# A minibinder against the Mth938-like domain-containing protein: side chains at the interface

The target is the Mth938-like domain-containing protein from a Xanthomonadales bacterium, and the binder is an 84-residue minibinder.

Target sequence: MQLIENIDPGVNVIIAVDNSSITLNEDVLLQTCIINNNCLLTDLSLTSLQGLEPVHIEHLLSTDPELIILGSGVQHIFPDVEILDPIATQNIGFEVMNNKSAARTYNILVAEGRKVACLLVIHTQQP

Starting binder sequence: MLELFKKLFPDVKDAFFDEDYGVDIVVVEKDGVIFKVYLTEKHVLIAAISSKRRIPVIIIKKEEFKSDEEIVEYVKEKIDELLN

Modelled complex:
């Protein structure tokens, strides 16, 4: 896993999403990532929401978000519910949606000054 | 359990099986808030998706209940509680 902090004076903005990539600010990402207002986490070895590990949940929670969004990518699969236990009963919203909807929702809420943590799954593995 | 939600919970706006995610979803709208209730094999998740305020996610283990009717009534009570 690799943590990359974005030092931009604003917030992370998801410019585009397709089946194999995410364009974040000026960078193109070809792998599953976790994005929040000022941080980017890559190298997750994660190609499906069923592969979520406790460390991914810990990072999603680490910024005290108002909403956690899980973007399912092209494999439309619901996460293993037990991994979500740390989210339960906290004052944090939760959604599962496709990556395009996730990016749109993230951008809107962050532009309003809300704290959002967003995971976007990319299924394509590049050699 | 989808039909029980439609029968017993008047605020249900939609209830369907989502073939893409392999999960039943019940959409509830009450007091201007939209909830998605995810019905998996062993769990029920209640999540608000359109609230201006923070509303926690509730995870329910189906095995802790004696019937689907008890689960539906519990979800109704929890949604009312979350809206207060």
């Amino acid at each position: 896993m690799q943590l990359i902090e974005n030092i931009d004076p604003g917030v992370n903005v998801i410019i585009a999403v397709d089946n194999s990539s995410i364009t974040l600010n000026e960078d193109v990402l070809l792998q599953t990532c976790i994005i929040n207002n000022n941080c980017l986490l890559t190298d997750l070895s994660l190609t499906s929401l069923q592969g979520l590990e406790p460390v991914h949940i810990e990072h999603l929670l680490s910024t005290d978000p108002e909403l956690i969004i899980l973007g399912s990518g092209v494999q439309h699969i619901f996460p293993d519910v037990e991994i979500l236990d740390p989210i339960a009963t906290q004052n944090i919203g939760f959604e599962v949606m496709n990556n395009k909807s996730a990016a749109r929702t993230y951008n809107i809420l962050v532009a309003e000054g809300r704290k959002v943590a967003c995971l976007l799954v990319i299924h394509t593995q590049q050699p | 359990m989808l039909e029980l939600f439609k029968k017993l919970f008047p605020d249900v706006k939609d209830a369907f099986f989502d073939e893409d995610y392999g999960v039943d979803i019940v959409v509830v709208e009450k007091d201007g808030v939209i909830f998605k209730v995810y019905l998996t094999e062993k769990h029920v998740l209640i999540a608000a998706i359109s609230s201006k305020r923070r509303i926690p996610v509730i995870i329910i283990k189906k095995e802790e209940f004696k019937s689907d009717e008890e689960i539906v009534e519990y979800v109704k009570e929890k949604i009312d509680e979350l809206l207060n």

## The target site

Binding is not measured here; structures and outcomes alike are the output of a structure prediction model. Each candidate is built from the best design so far, and its replacements are carried forward only if the prediction improves.

The site on the target combines a greasy surface with polar edges. Phe78, Val81, Leu84, Ala88 and Phe94 supply most of the hydrophobic area. Around them lie Asp64, Ser72, His76, Glu95, Asn98 and Arg114. In the starting design, binder Tyr21 bonds with target Ser72 and Asn98, binder Lys36 pairs with target Glu95, and binder Arg54 pairs with target Asp64. Binder Val23, Tyr38, Leu45 and Ile59 cover the greasy part.

## The loop at residue 47 and its surroundings

The first candidate combines Phe16 to Tyr, Ala47 to Pro, Ile58 to Val and Glu64 to Lys. Once these are made, the binder is predicted to grip the target far more tightly than the starting design does. Only residue 47, in a loop, touches the target, and it rests on Phe94 both before and after. Elsewhere, binder Tyr21 gains target Ile77 and Tyr38 gains Phe94, while Arg54 loses Glu66 and Ile59 loses Val81. Proline may help by stiffening the loop, but the four replacements are not separated. All four are carried forward.

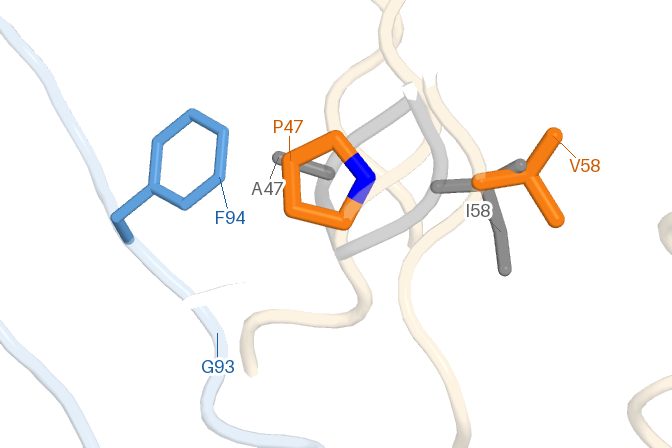
Close-up of Ala47 to Pro and Ile58 to Val near target Gly93 and Phe94, with the old side chains gray, the new ones orange and the target's residues blue. Only one of the repeated predictions is pictured each time, with dashes for its possible hydrogen bonds; a bond that most other predictions lack is treated as absent in the text.

## Tyr21 and the strand at Leu45

The next candidate carries Tyr21 to Ala and Leu45 to Trp. Against the target, this variant is predicted to perform far worse than the best design so far. Tyr21, in a loop, lies against target His76, Ile77, Phe78, Val96 and Met97, and its side chain hydrogen-bonds to Ser72 and to the backbone of Met97 and Asn98. Leu45, on a strand, covers Val81 and Phe94. With both changed, the model finds no placement it trusts, so no new contacts can be read. Alanine is probably too small to replace the tyrosine's contacts, though tryptophan's bulk may also contribute.

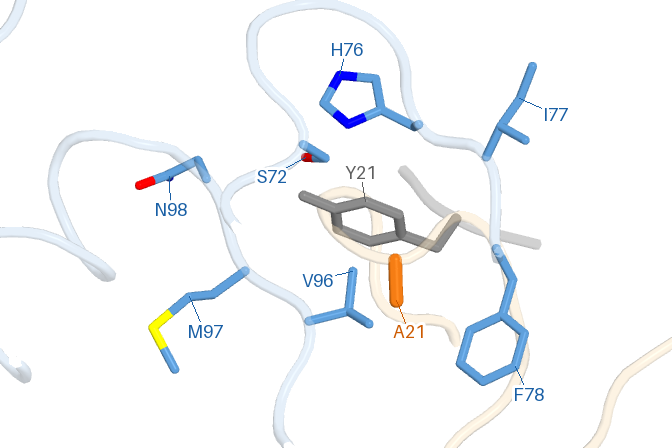
Close-up of Tyr21 to Ala near target Ser72, His76, Phe78 and Met97.

Another candidate pairs Leu45 to Ala with Ile59 to Leu. Judged against the best design so far, the pair confers far weaker predicted binding. Leu45 sits on target Val81 and Phe94; Ile59, on the neighboring strand 5, sits on Leu84 and Ala88. The variant's position on the target is too uncertain to interpret. A likely reason is that alanine fills less of the greasy surface, but the part played by Leu59 is unknown.

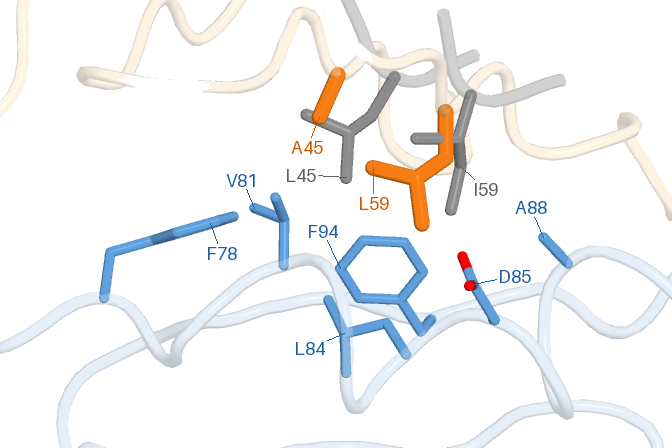
Close-up of Leu45 to Ala and Ile59 to Leu near target Val81, Leu84, Ala88 and Phe94.

## The central strands: Tyr38 and Leu45

Here four replacements come together: Tyr38 to Thr, Pro47 to Arg, Ile49 to Thr and Ile55 to Val. Once they are made, the binder is predicted to grip the target far more loosely than the best design so far does. Tyr38, on strand 3, packs against target Phe78 and Phe94, and its side chain hydrogen-bonds to the backbone of Val96. Pro47 covers Phe94, Ile49 lies on Leu67 and Glu95, and Ile55 only grazes Asn91. No dependable pose remains to show what replaces these contacts. The loss of hydrophobic and aromatic surface plausibly hurts, without showing which replacement matters most.

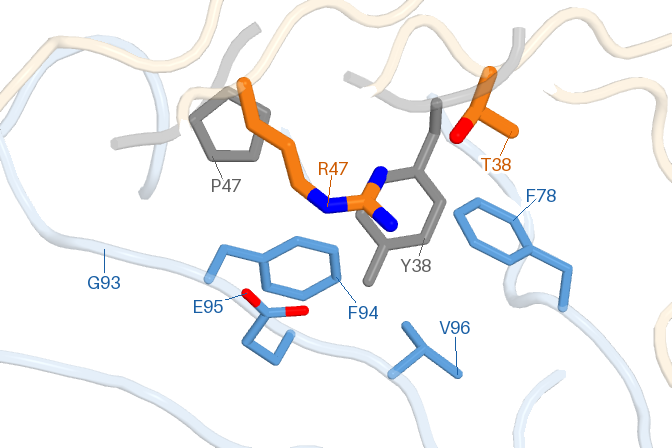
Close-up of Tyr38 to Thr and Pro47 to Arg near target Phe78, Phe94 and Val96.

The following candidate has Tyr38 to His and Leu45 to Arg. Against the target, it is predicted to perform far worse than the best design so far. The same tyrosine contacts are at stake, along with Leu45's packing on target Val81 and Phe94. The model again gives no reliable arrangement. Arginine puts a charge where leucine met greasy residues, a probable cost; histidine's smaller, more polar ring may add to it.

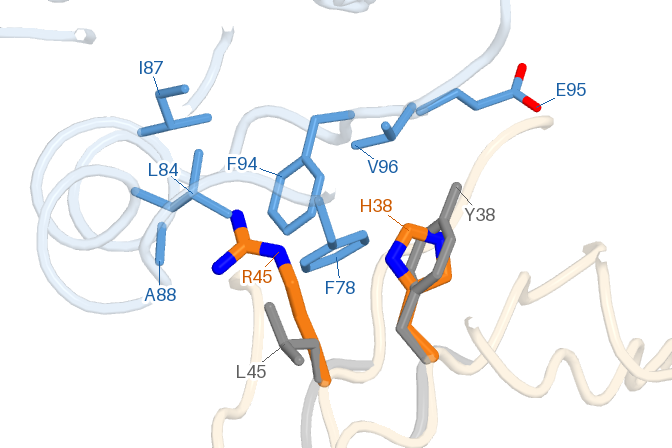
Close-up of Tyr38 to His and Leu45 to Arg, laid onto the earlier design's pose, near target Phe78, Phe94 and Val96.

Tyr38 to Asn is next combined with Leu45 to Ile. Judged against the best design so far, this combination confers far weaker predicted binding. Isoleucine keeps position 45 hydrophobic, whereas asparagine removes the aromatic ring that met target Phe78 and Phe94. That makes Asn38 the more likely source of trouble, but the pair is not split, and the uncertain pose offers no contacts to settle it.

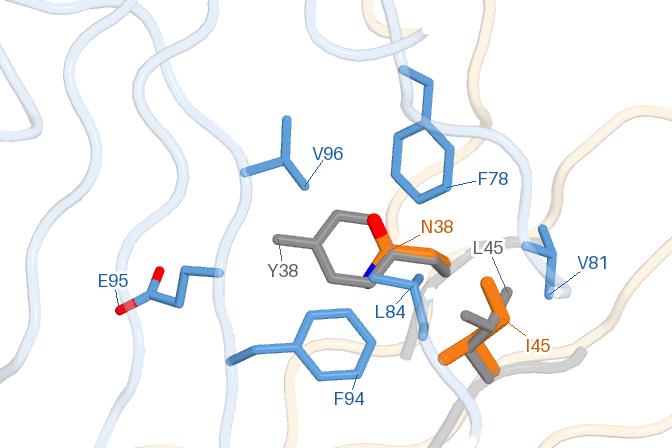
Close-up of Tyr38 to Asn and Leu45 to Ile near target Phe78, Val81, Phe94 and Val96.

## Residue 47 again, with distant positions and Tyr21

This candidate contains Val27 to Arg, Asp31 to Lys, Pro47 to Ala and Arg53 to Lys. Once these are made, the binder is predicted to grip the target far more loosely than the best design so far does. Ala47 still packs on target Phe94, and the other three positions touch nothing on the target before or after. The visible losses are elsewhere: binder Tyr38 gives up Phe94 and its bond to the backbone of Val96, and Leu45 gives up Val81. New contacts from Thr40, His43 and Arg54 do not compensate. Arginine in place of a hydrophobic strand residue may disturb the binder's own fold, but this is not isolated.

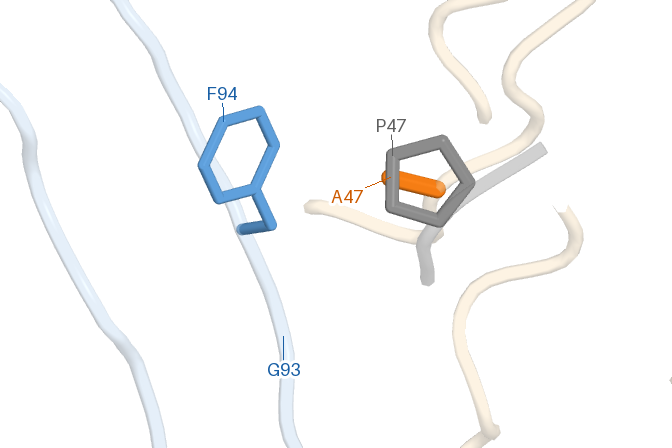
Close-up of Pro47 to Ala near target Gly93 and Phe94.

Tyr21 to Phe, Val27 to Arg, Pro47 to Ala and Glu63 to Ser are now made together. Against the target, this variant is predicted to perform far worse than the best design so far. Phe21 keeps all of tyrosine's packing, from target Ser72 to Met97, but loses the hydrogen bonds to Ser72, Met97 and Asn98, as expected without a hydroxyl. Ala47 now only brushes Phe94, and binder Tyr38 loses Phe94 as well. The missing hydroxyl is a plausible cause, but Arg27 and Ala47 also recur from the previous candidate.

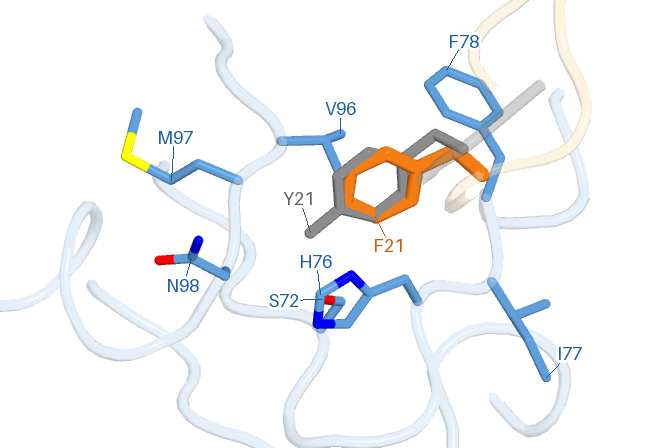
Close-up of Tyr21 to Phe near target Ser72, His76, Met97 and Asn98.

## The loop from residue 50 to residue 55

Ser50 to Pro and Ile55 to Leu form the next candidate. Judged against the best design so far, they confer weaker predicted binding, a plain loss rather than a large one. Ser50 grazes target Arg114, while Pro50 packs on Leu109. Residue 55 touches Asn91 only lightly in either form. The contacts do not explain the decline; proline may hold the loop in a less suitable shape.

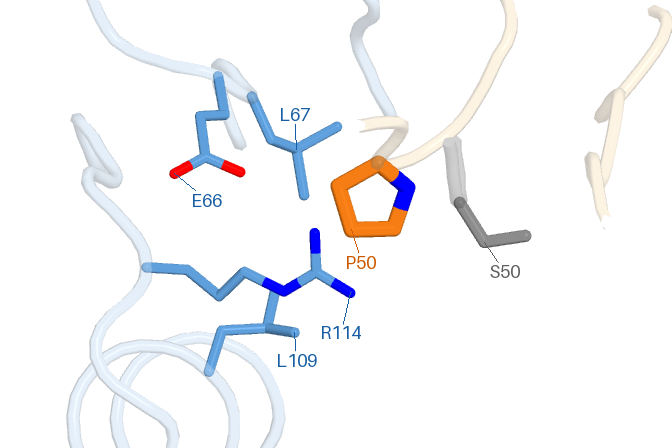
Close-up of Ser50 to Pro near target Leu67, Leu109 and Arg114.

Ile55 to Pro is then tried with Leu82 to Ala, the latter on the binder's second helix. Once both are made, the binder is predicted to grip the target more tightly than the best design so far does, a plain gain. Pro55 still just grazes target Asn91, and residue 82 never reaches the target. Binder Leu45 gains Phe78, while Val57 exchanges Phe94 for Asn91 and Pro56 lets go of Asn91. These small shifts do not clearly account for the gain; a stiffer loop is one possibility. Both replacements are carried forward.

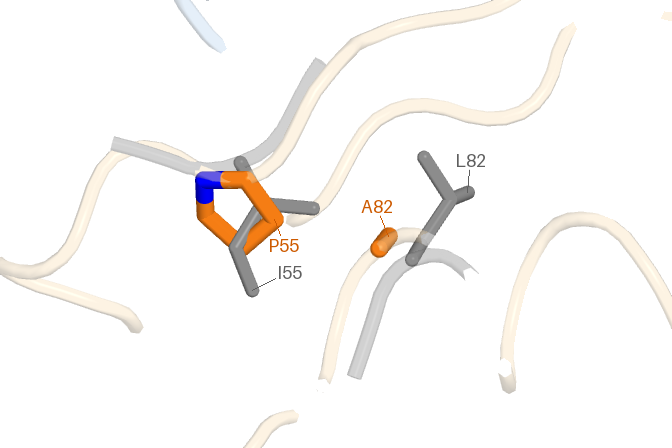
Close-up of Ile55 to Pro and Leu82 to Ala, with no target residue close enough to be drawn.

## Lys36 beside Tyr38

The next candidate has Lys36 to Met and Tyr38 to Leu. Against the target, it is predicted to perform far worse than the best design so far. Lys36, on strand 3, forms a salt bridge with target Glu95; Tyr38 keeps its packing on Phe78 and Phe94 and its bond to the backbone of Val96. Met36 carries no charge to answer Glu95, a likely loss, and Leu38 has neither ring nor hydroxyl. The model commits to no pose that would separate the two effects.

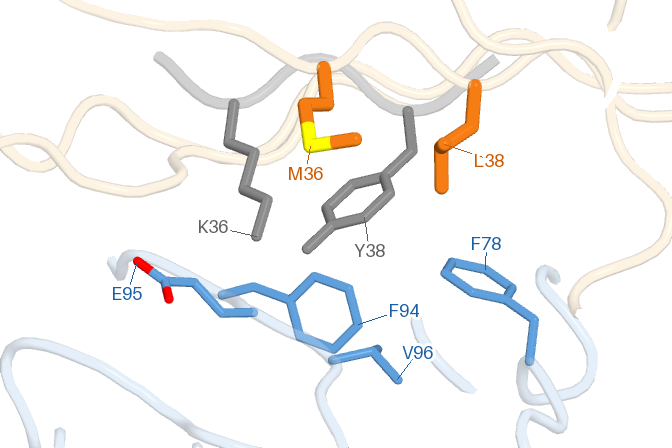
Close-up of Lys36 to Met and Tyr38 to Leu near target Phe78, Phe94, Glu95 and Val96.

Lys36 to Leu, Tyr38 to Met, Ala48 to Glu and Ile49 to Gly follow as a group. Judged against the best design so far, the group confers far weaker predicted binding. Besides the contacts of Lys36 and Tyr38, it puts at risk Ala48's light touch on target Gly93 and Ile49's packing on Leu67 and Glu95. The resulting placement is unreliable. Losing the positive charge opposite Glu95 is again a reasonable suspect, though only one of four changes.

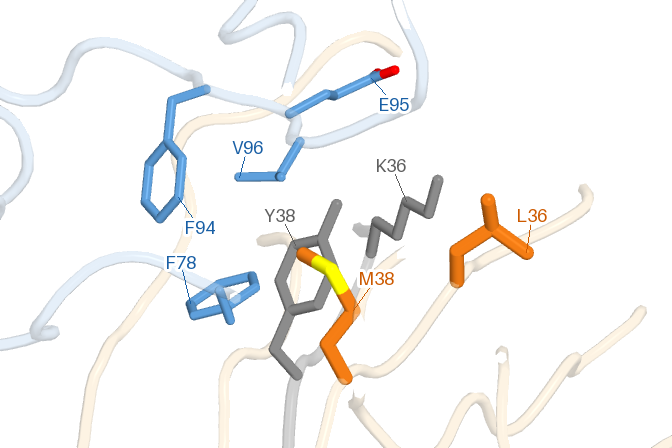
Close-up of Lys36 to Leu and Tyr38 to Met near target Phe78, Phe94, Glu95 and Val96.

## Strands 3 to 5 against the target helix

Lys52 to Val and Ile59 to Tyr make up this candidate. Once they are made, the binder is predicted to grip the target far more loosely than the best design so far does. Ile59 nestles against Val81, Leu84 and Ala88 on the target's helices, while Lys52, in a loop, packs on Arg114. Tyrosine is larger than isoleucine and may not fit the same space. With no trustworthy pose, the effect of Val52 remains open.

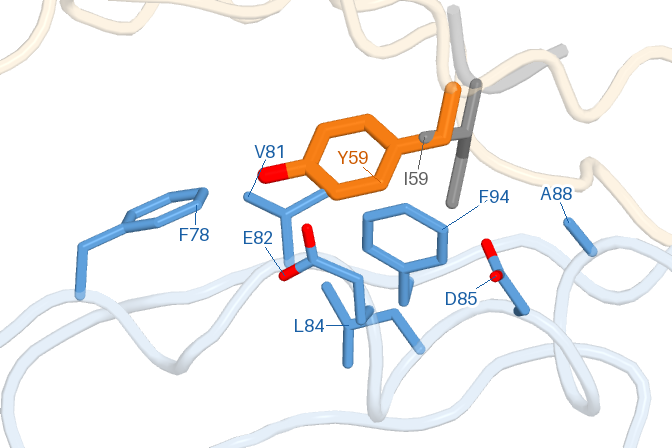
Close-up of Ile59 to Tyr, laid onto the earlier design's pose, near target Val81, Leu84 and Ala88.

Lys36 to Gly is next joined by Leu45 to Gln. Against the target, this variant is predicted to perform far worse than the best design so far. Glycine has no side chain to pair with target Glu95, and glutamine sets a polar group against Phe78, Val81 and Phe94, where leucine was well matched. Either could be costly, and the model's uncertainty about the complex leaves them unresolved.

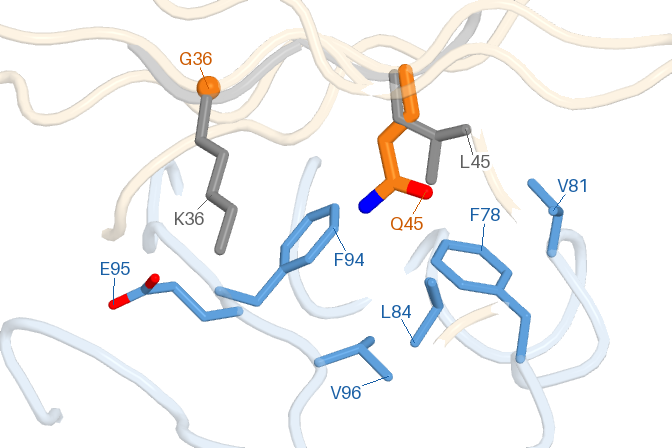
Close-up of Lys36 to Gly and Leu45 to Gln, laid onto the earlier design's pose, near target Phe78, Val81, Phe94 and Glu95.

## The polar edge: Asp20, Tyr21 and Lys52

Asp20 to Ser, Tyr21 to Leu, Pro47 to Asn and Lys52 to Glu arrive together. Judged against the best design so far, they confer far weaker predicted binding. Leu21 still meets target Phe78, Val96 and Met97 but loses Ser72, His76, Ile77 and every hydrogen bond. Ser20 swaps its packing on His76 for a backbone hydrogen bond, Asn47 adds a bond to the backbone of Phe94, and Glu52 leaves Arg114. The shrunken contact at position 21 is the clearest loss, though not an isolated one.

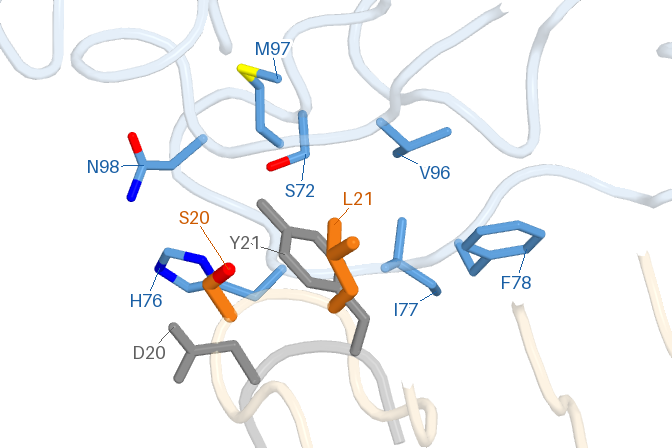
Close-up of Asp20 to Ser and Tyr21 to Leu near target Ser72, His76, Phe78 and Met97.

Another candidate makes Asp20 to Ser and Lys52 to Arg. Once both are made, the binder is predicted to grip the target far more loosely than the best design so far does. Arginine preserves the positive charge at position 52, so charge alone does not explain the result. Serine removes the negative charge beside target His76, which may matter, but no confident contacts survive to test this.

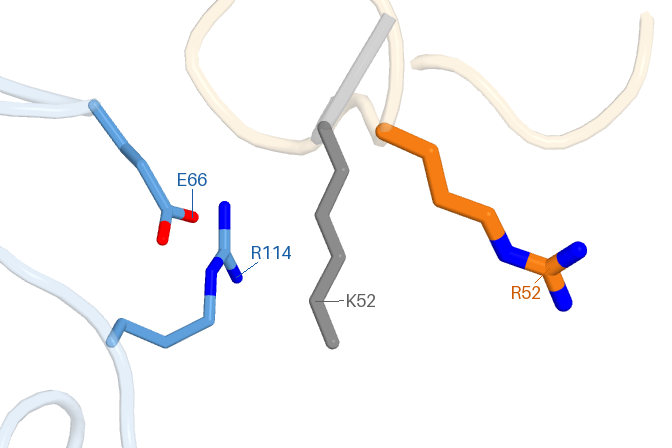
Close-up of Lys52 to Arg, laid onto the earlier design's pose, near target Glu66 and Arg114.

## The resulting design

The overall best is the design with Tyr16, Pro47, Pro55, Val58, Lys64 and Ala82. It is predicted to bind far better than the starting design, through an interface the model places with confidence.

Final binder sequence: MLELFKKLFPDVKDAYFDEDYGVDIVVVEKDGVIFKVYLTEKHVLIPAISSKRRPPVVIIKKEKFKSDEEIVEYVKEKIDEALN

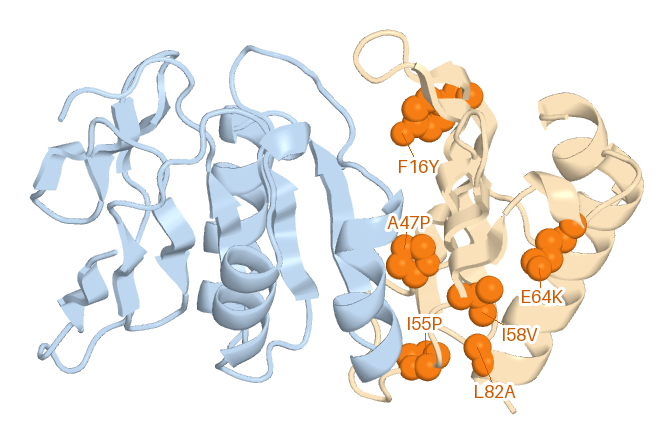
The whole final complex, with the target pale blue, the binder pale orange and the side chains that differ from the start shown as orange spheres.

## What this target wants from a binder

The predictions favor tyrosine at binder positions 21 and 38, where a ring can cover greasy target residues and a hydroxyl can reach polar ones. Smaller or purely hydrophobic substitutes accompany large predicted losses at both positions. Leucine is favored at 45, against target Phe78, Val81 and Phe94, and isoleucine at 59, against Val81, Leu84 and Ala88. Charged, polar, smaller and bulkier side chains at 45 all appear in weaker candidates, and even close relatives at 45 and 59 do.

At the polar edges, the predictions favor lysine at 36, facing target Glu95, and they retain Asp20 beside His76 and Lys52 beside Arg114. Proline at 47 and 55 belongs to the improved designs, yet proline at 50 accompanies a loss, so stiffening is not a general remedy. Arginine at 27, away from the target, is best avoided on present evidence.

All these lessons keep a doubt, because every candidate changes more than one residue. Single replacements at 21, 38, 45 and 47 would show which positions truly carry the predicted effect.